# Mutating a minibinder against a Kocuria UspA domain protein

The surface this binder covers on its target, a UspA domain-containing protein from Kocuria, consists of a β-strand near the C-terminus and the helices and loops beside it. The binder, a 71-residue miniprotein, pairs its first strand with that strand and lays its second helix alongside. All structures and binding changes described here come from a computational model that scores predicted interfaces, and none is measured.

Target sequence: MSDIPIETPTGDRIIVGVDGSDHSKEALREAARLAQALDAPLEAIACWQDPALYATSYGYIPELDPEAFQSDARRMLQETLQEVFGETRPARLTTRLLRGRAAELLVEESRSARMLVVGARGVGGVLGMILGSVSSALVSHAHCPVLVVRR

Starting binder: STAMKFVLERGGKRIYLFFEDERLYVYEIPIEEIEEEEGGVLTEEEIRRRSPYSINISEEEFIEKIREALQ

Backbone model:
């Protein structure tokens, strides 16, 4: 179970968006490198959407379990952290899961971040979000510097 | 190899740093000019039509420029 740090300073943190794609893994590596060089906290954020909005669009599919979508996002985040850092995580790494649209949520988070790092593109597919749209929105609307990383 | 784009605002301009293949392209565009076009959104193609400043640098040097910009 990931822990949310209580003492992470707002305004000093470097935020990285994580969706499990190769681009986001590279973004996570670069964010960690910068956080270390700047002696800054690193916060890895994964976003997930409430399946209730999806079910409403389809009408008669009420058996979608929102806890399953959240659990998938949590698992994806932890697996990504394990793949990128192994057993040696950055000392000031924190994690968060946020419910909602990634672009909107990350723009809001940028108001209190020193920097935001994202991959150029994300996971494709019917339920996936193409990070190209997210990275484009952040370049235009974020309230902090944005680094976009492409493999 | 990894390509990176870094965007920040400074001195009334939006500054785009496009890094790939040990070359950095720097575009500085006045924010008011961006706001006049498409509600503050420029595509990469629109940005690249401008005249950049460019230099050859290593990835490590590019990361150092990002670090300096954040100081």
């Amino acid at each position: 179970m990931s822990d949310i740090p209580i003492e992470t300073p707002t305004g000093d943190r470097i935020i990285v968006g994580v969706d499990g794609s190769d681009h986001s893994k590279e973004a996570l590596r670069e964010a960690a490198r910068l956080a270390q060089a700047l002696d800054a906290p690193l916060e890895a954020i994964a976003c997930w959407q409430d399946p209730a909005l999806y079910a409403t669009s389809y009408g008669y599919i009420p058996e979608l379990d929102p806890e399953a979508f959240q659990s998938d996002a949590r698992r994806m985040l932890q697996e990504t952290l394990q793949e990128v850092f192994g057993e040696t995580r950055p000392a000031r790494l924190t994690t968060r899961l946020l419910r909602g649209r990634a672009a909107e949520l990350l723009v809001e988070e940028s108001r209190s971040a020193r920097m935001l790092v994202v991959g150029a593109r994300g996971v494709g597919g019917v339920l996936g979000m193409i990070l190209g749209s997210v990275s484009s929105a952040l370049v235009s609307h974020a309230h902090c510097p944005v680094l976009v990383v492409r493999r | 190899s990894t390509a990176m784009k870094f965007v920040l605002e400074r001195g009334g301009k939006r500054i785009y740093l496009f890094f790939e293949d040990e070359r950095l392209y720097v575009y500085e565009i006045p924010i008011e000019e961006i706001e006049e076009e498409e509600g503050g959104v420029l595509t990469e193609e629109e940005i690249r039509r401008r005249s950049p400043y460019s230099i050859n640098i290593s990835e490590e040097e590019f990361i150092e420029k990002i670090r300096e910009a954040l100081q």

Every mutation is in the binder. Each variant is built on and compared with the template, meaning the best design up to that point.

1. What does L70F do near the end of the binder's second helix? Leu70 rests against target Leu38, Met115 and Pro145, and its backbone hydrogen-bonds to target Arg114. The mutation is predicted to destabilize the complex greatly, and the variant has no reliable docking position. Phenylalanine is also hydrophobic, so the likely problem is shape: its broad, rigid ring may not fit where a branched leucine does.

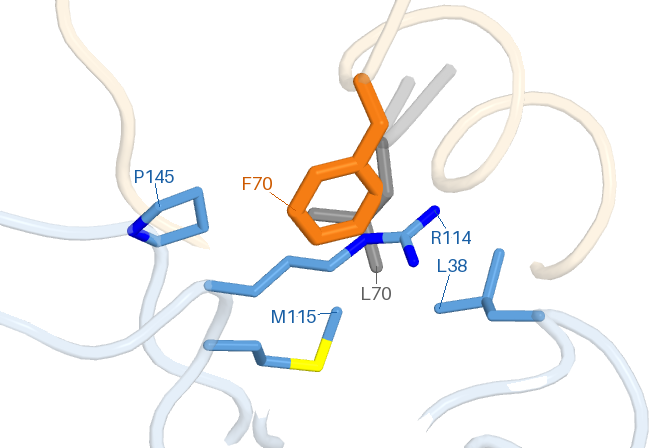
L70F is shown with target Leu38, Arg114, Met115 and Pro145, with the old side chain gray, the new one orange and the target's residues blue. The close-ups each come from a single predicted structure, whose polar contacts are dashed; the description keeps to bonds found in a majority of the models.

2. How does T2I affect the binder's N-terminal loop? Thr2 only grazes target Arg150. The modelled interface improves, and this variant becomes the template. Ile2 lies against target Glu26, Glu30 and Val149. Trading a hydroxyl for a longer hydrocarbon branch probably lets it cover the valine and the nonpolar stems of the glutamates.

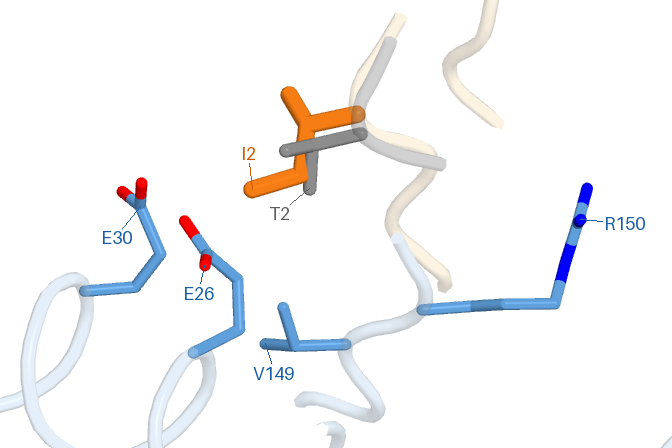
T2I is shown with target Glu26, Glu30, Val149 and Arg150.

3. What follows from F62L, in the second helix? Binder Phe62 makes only slight contact with target Leu147. The variant is far inferior by the score, and the model cannot place it on the target with confidence. So small a contact does not explain the loss. The ring may instead support the binder's own core, holding helix and strand in position.

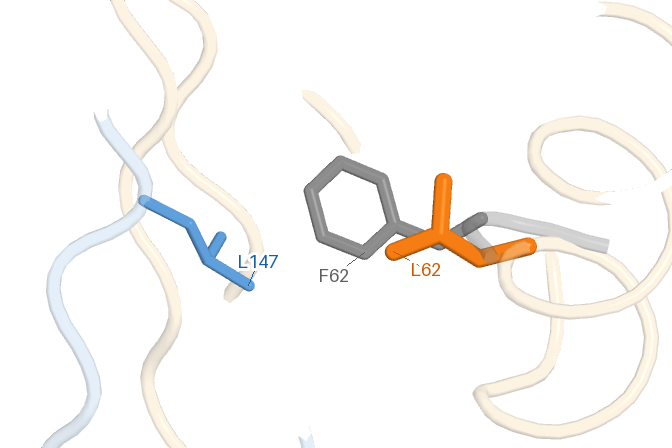
F62L is shown near target Leu147, with the variant laid onto the earlier design's pose.

4. How does the second strand respond to Y16F? Binder Tyr16 brushes target Val139. Predicted affinity rises, and the mutation joins T2I in the template. Phe16 touches Val139 just as lightly, while binder Met4 loses its packing against target Glu30, so the contacts do not account for the gain. Possibly the ring's surroundings are nonpolar and offer the hydroxyl no good partner.

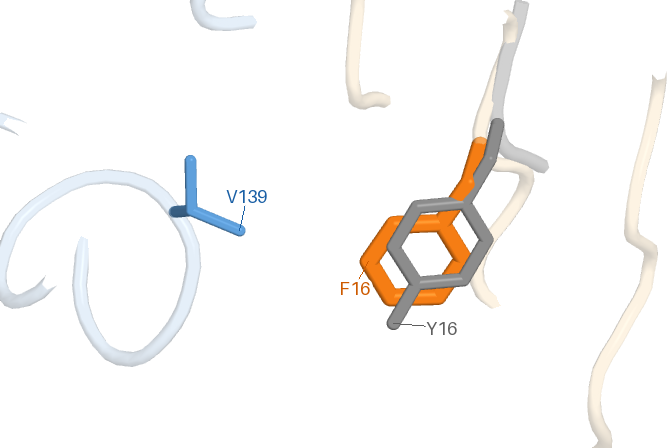
Y16F is shown beside target Val139.

5. What happens with F6R, in the strand that pairs with the target? Binder Phe6 sits against target Met115, Pro145, Val146 and Leu147. The modelled interface deteriorates sharply, leaving no trustworthy binding arrangement. These neighbours are all nonpolar, so arginine would probably bury a charge with nothing to balance it, while giving up the ring's packing.

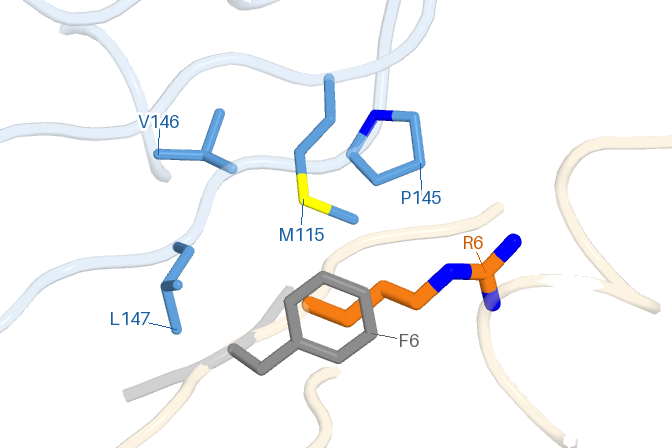
F6R is shown with target Met115, Pro145, Val146 and Leu147.

6. What is the effect of V41K, in a binder loop? Val41 leans on target Ser140. The mutation is predicted to be very harmful. Lys41 still lies against Ser140, so the contacts leave the drop unexplained. A compact, nonpolar side chain may seat this loop better than a long, charged one.

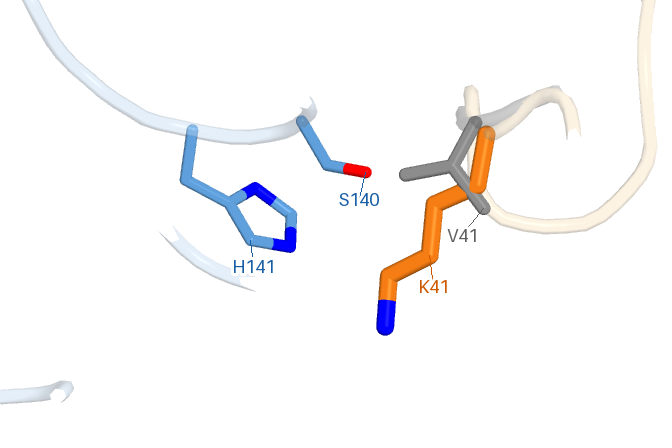
V41K is shown with target Ser140 and His141.

7. How does the combination F6K+V41E+L70N fare? Binder Phe6 and Leu70 share target Met115 and Pro145, and binder Val41 meets target Ser140. Predicted affinity falls steeply, and no dependable complex emerges. All three mutations replace hydrophobic side chains with charged or polar ones, which plausibly strips away much of the packing, but their separate effects cannot be told apart.

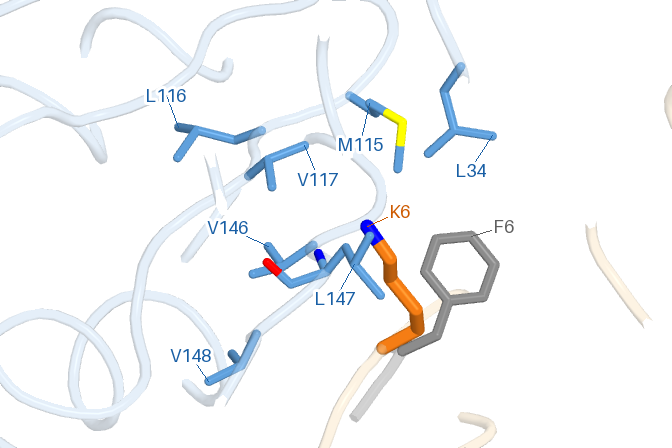
F6K is shown among target residues including Leu34, Met115, Val146 and Leu147, with the variant laid onto the earlier design's pose.

8. What does E20I change in the second strand? Binder Glu20 forms a salt bridge with target Arg150. The mutation is predicted to be harmless but brings no clear gain, so the template keeps Glu20. Ile20 hardly reaches Arg150. However, binder Glu44 now packs against that arginine and forms a salt bridge with it, and binder Met4 regains target Glu30. The substitute ion pair probably offsets the lost one.

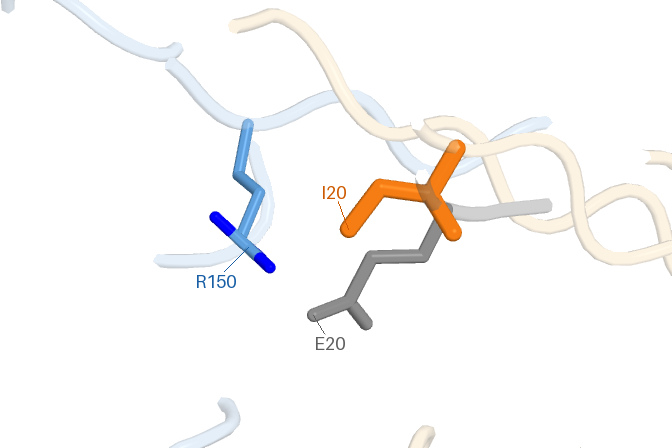
E20I is shown beside target Arg150.

9. What comes of I66F, in the second helix? Binder Ile66 nestles against target Leu34 and Leu147. The variant is markedly inferior by the score, and its position on the target is uncertain. Ile66 bridges a target helix and strand, and the space between them probably suits a branched aliphatic side chain better than a flat ring.

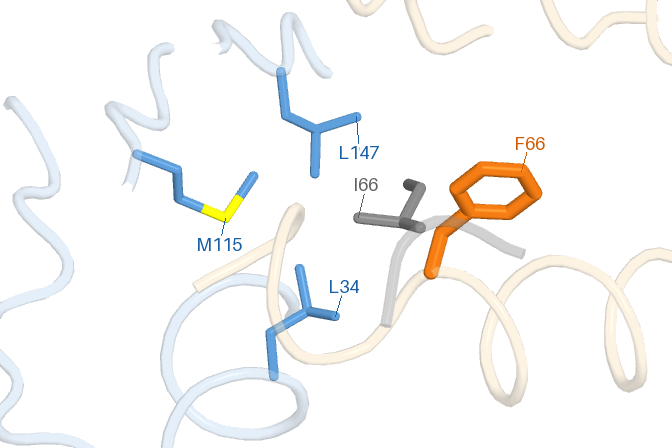
I66F is shown with target Leu34, Met115 and Leu147, with the variant laid onto the earlier design's pose.

10. And what of I66H? The template's Ile66 still contacts target Leu34 and Leu147. This mutation is predicted to destabilize the complex severely, again without a credible docked structure. Histidine is smaller and more polar than phenylalanine, but both are rigid rings. Poor shape could explain both results, with burial of polar nitrogens a possible extra cost here.

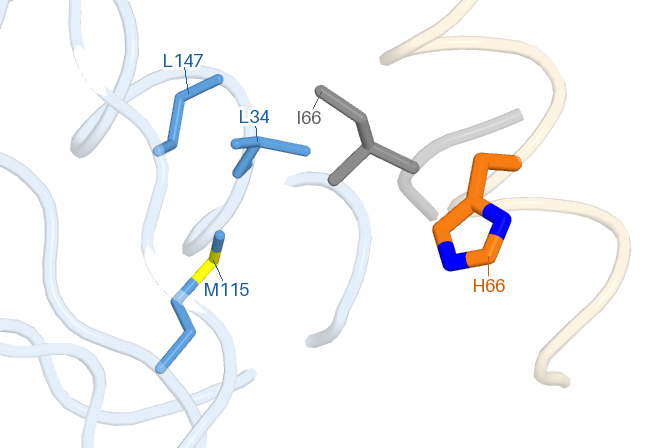
I66H is shown with target Leu34, Met115 and Leu147, with the variant laid onto the earlier design's pose.

11. How does I2N play out at the N-terminus? In the current template, binder Ile2 packs against target Glu26. Predicted affinity falls a long way. Asn2 leaves Glu26 and only skims target Arg150 and Arg151, much as the original threonine skimmed Arg150. With both polar residues trailing isoleucine, hydrophobic packing seems to be what holds this end in place.

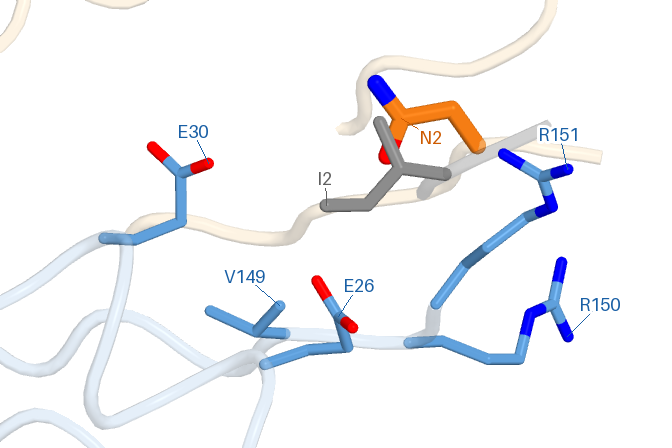
I2N is shown with target Glu26, Glu30, Val149, Arg150 and Arg151.

12. What results from A3G+F6Y+L70K? Binder Ala3 touches target Arg150 and hydrogen-bonds to it backbone to backbone, while binder Phe6 and Leu70 cover the patch around target Met115 and Pro145. The modelled interface deteriorates badly, and no convincing binding mode remains. Glycine could loosen the strand, tyrosine brings a hydroxyl to nonpolar surroundings, and lysine brings a charge. Any or all may be responsible.

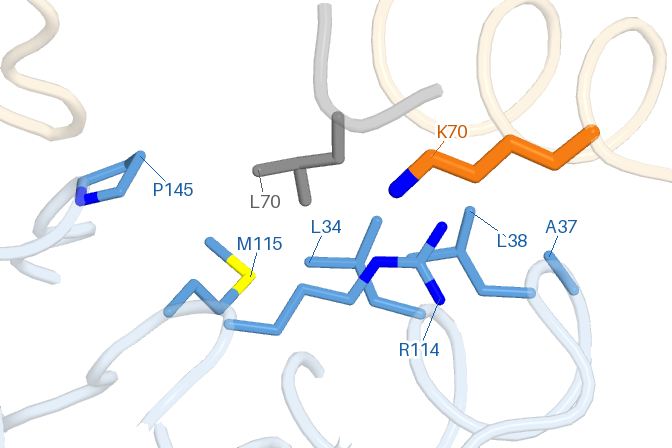
L70K is shown with target residues including Leu38, Arg114, Met115 and Pro145, with the variant laid onto the earlier design's pose.

13. Where does L70Y lead? Binder Leu70 fits against target Leu38, Met115 and Pro145, with a backbone hydrogen bond to target Arg114. The mutation is predicted to be strongly harmful, and the model finds no placement it is sure of. Tyrosine and phenylalanine fare alike here, which suggests that the bulky ring is enough to spoil the fit, with or without a hydroxyl.

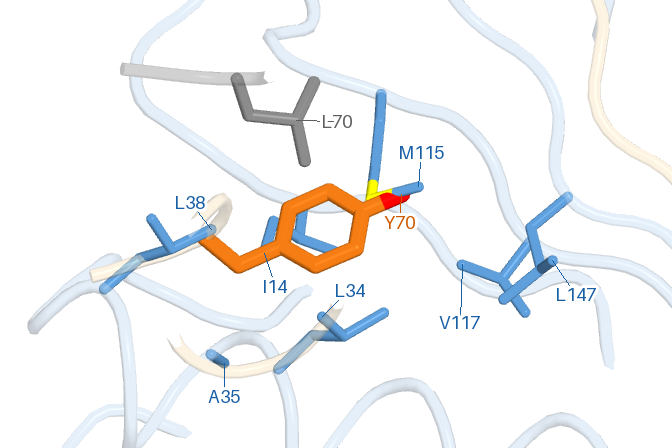
L70Y is shown among target residues including Leu34, Leu38, Met115 and Leu147, with the variant laid onto the earlier design's pose.

14. What does V41S do to the loop? Binder Val41 rests on target Ser140. The variant is inferior by the score, though less so than V41K. Ser41 makes only glancing contact with target Ser140 and His141. Elsewhere, binder Ile2 loses target Glu26, and binder Glu59 loses its salt bridge with target Arg33. Since both a short polar residue and a long charged one trail valine, its compact hydrophobic bulk probably helps position the binder.

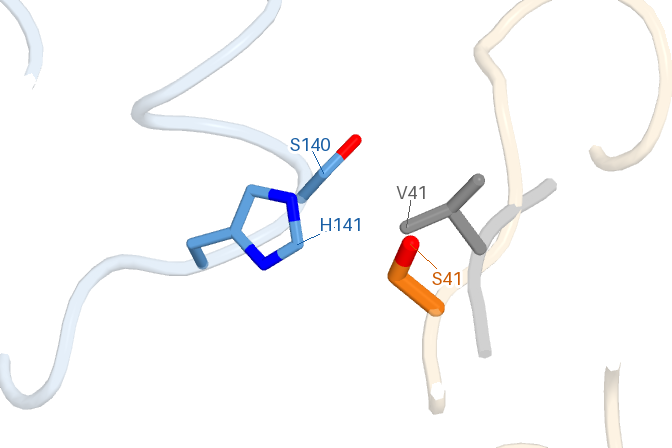
V41S is shown with target Ser140 and His141.

15. How does the binder take F6V+F16W+L70N? Its Phe6 and Leu70 lie on the patch around target Met115 and Pro145, and its Phe16 lightly touches target Val139. The combination is predicted to destabilize the complex heavily, and yields no reliable structure for the pair. Valine may leave a gap, tryptophan may crowd its neighbours, and asparagine puts an amide on a greasy surface. None of these was tried alone, so the cause stays open.

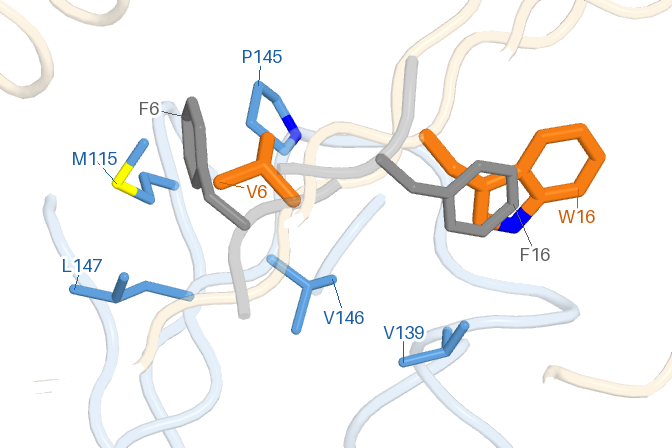
F6V and F16W are shown with target Met115, Val139, Pro145, Val146 and Leu147.

16. What happens at the binder's last residue with Q71Y? Gln71 lies against target Leu38. Predicted affinity falls. Tyr71 also packs on Leu38, but binder Leu70 no longer does. The ring may nudge its neighbour aside, trading a well-fitted contact for a more exposed one.

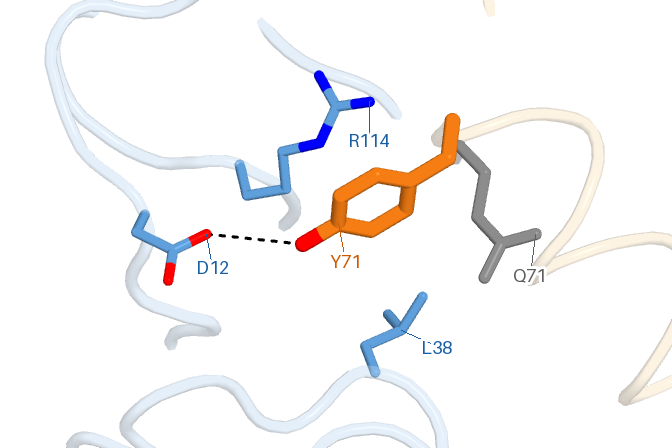
Q71Y is shown with target Asp12, Leu38 and Arg114.

17. What is the effect of K5M+L17A+S51A? Binder Lys5 makes a backbone hydrogen bond with target Val148, while binder Leu17 and Ser51 have no persistent contact with the target. The modelled interface improves, and this variant becomes the template. Met5 keeps the backbone bond, and both alanines remain without steady target contacts. Elsewhere, binder Ile2 gains target Arg151, binder Met4 regains target Glu30, and binder Arg14 hydrogen-bonds to the backbone of target Ser140. Binder Phe6 and Val41 give up target Val146 and Ser140, respectively. Removing a positive charge near target Arg150 may help, as may a small adjustment of the binder's fold, but no single mutation can take the credit.

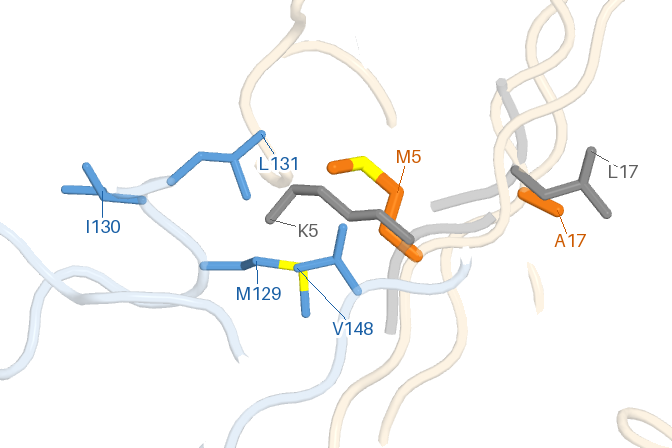
K5M and L17A are shown with target Met129, Ile130, Leu131 and Val148.

The best design overall carries T2I+K5M+Y16F+L17A+S51A. It is far superior to the starting binder by the score, and its interface is predicted with confidence.

Final binder: SIAMMFVLERGGKRIFAFFEDERLYVYEIPIEEIEEEEGGVLTEEEIRRRAPYSINISEEEFIEKIREALQ

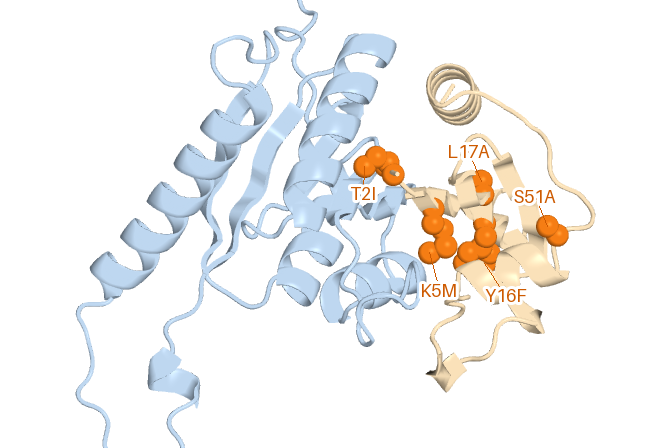
The final complex is shown with the target pale blue, the binder pale orange and the side chains that differ from the start as orange spheres.

For this target, the predictions favor a binder strand whose backbone pairs with the target's, through binder Ala3, Met5 and Val7 opposite target Arg150, Val148 and Val146. Beside it, they favor closely fitted hydrophobic side chains over target Leu34, Leu38, Met115, Pro145 and Leu147. Phenylalanine suits binder position 6, while the branched Ile66 and Leu70 suit the helix, with binder Met4, Leu8 and Ile63 extending the cover.

Around that centre, the model prefers isoleucine at binder position 2, phenylalanine at 16 and 62, and valine at 41, which in the final design meets target Leu131, Ser136 and Val139. Salt bridges line the rim, from binder Glu20 and Glu44 to target Arg150 and from binder Glu59 to target Arg33, although Glu20 appears replaceable.

The predictions argue against rings at binder positions 66 and 70, arginine at 6, polar or charged side chains at 2 and 41, leucine at 62 and tyrosine at 71. They favor keeping the shape of the central side chains and seeking gains at the edges.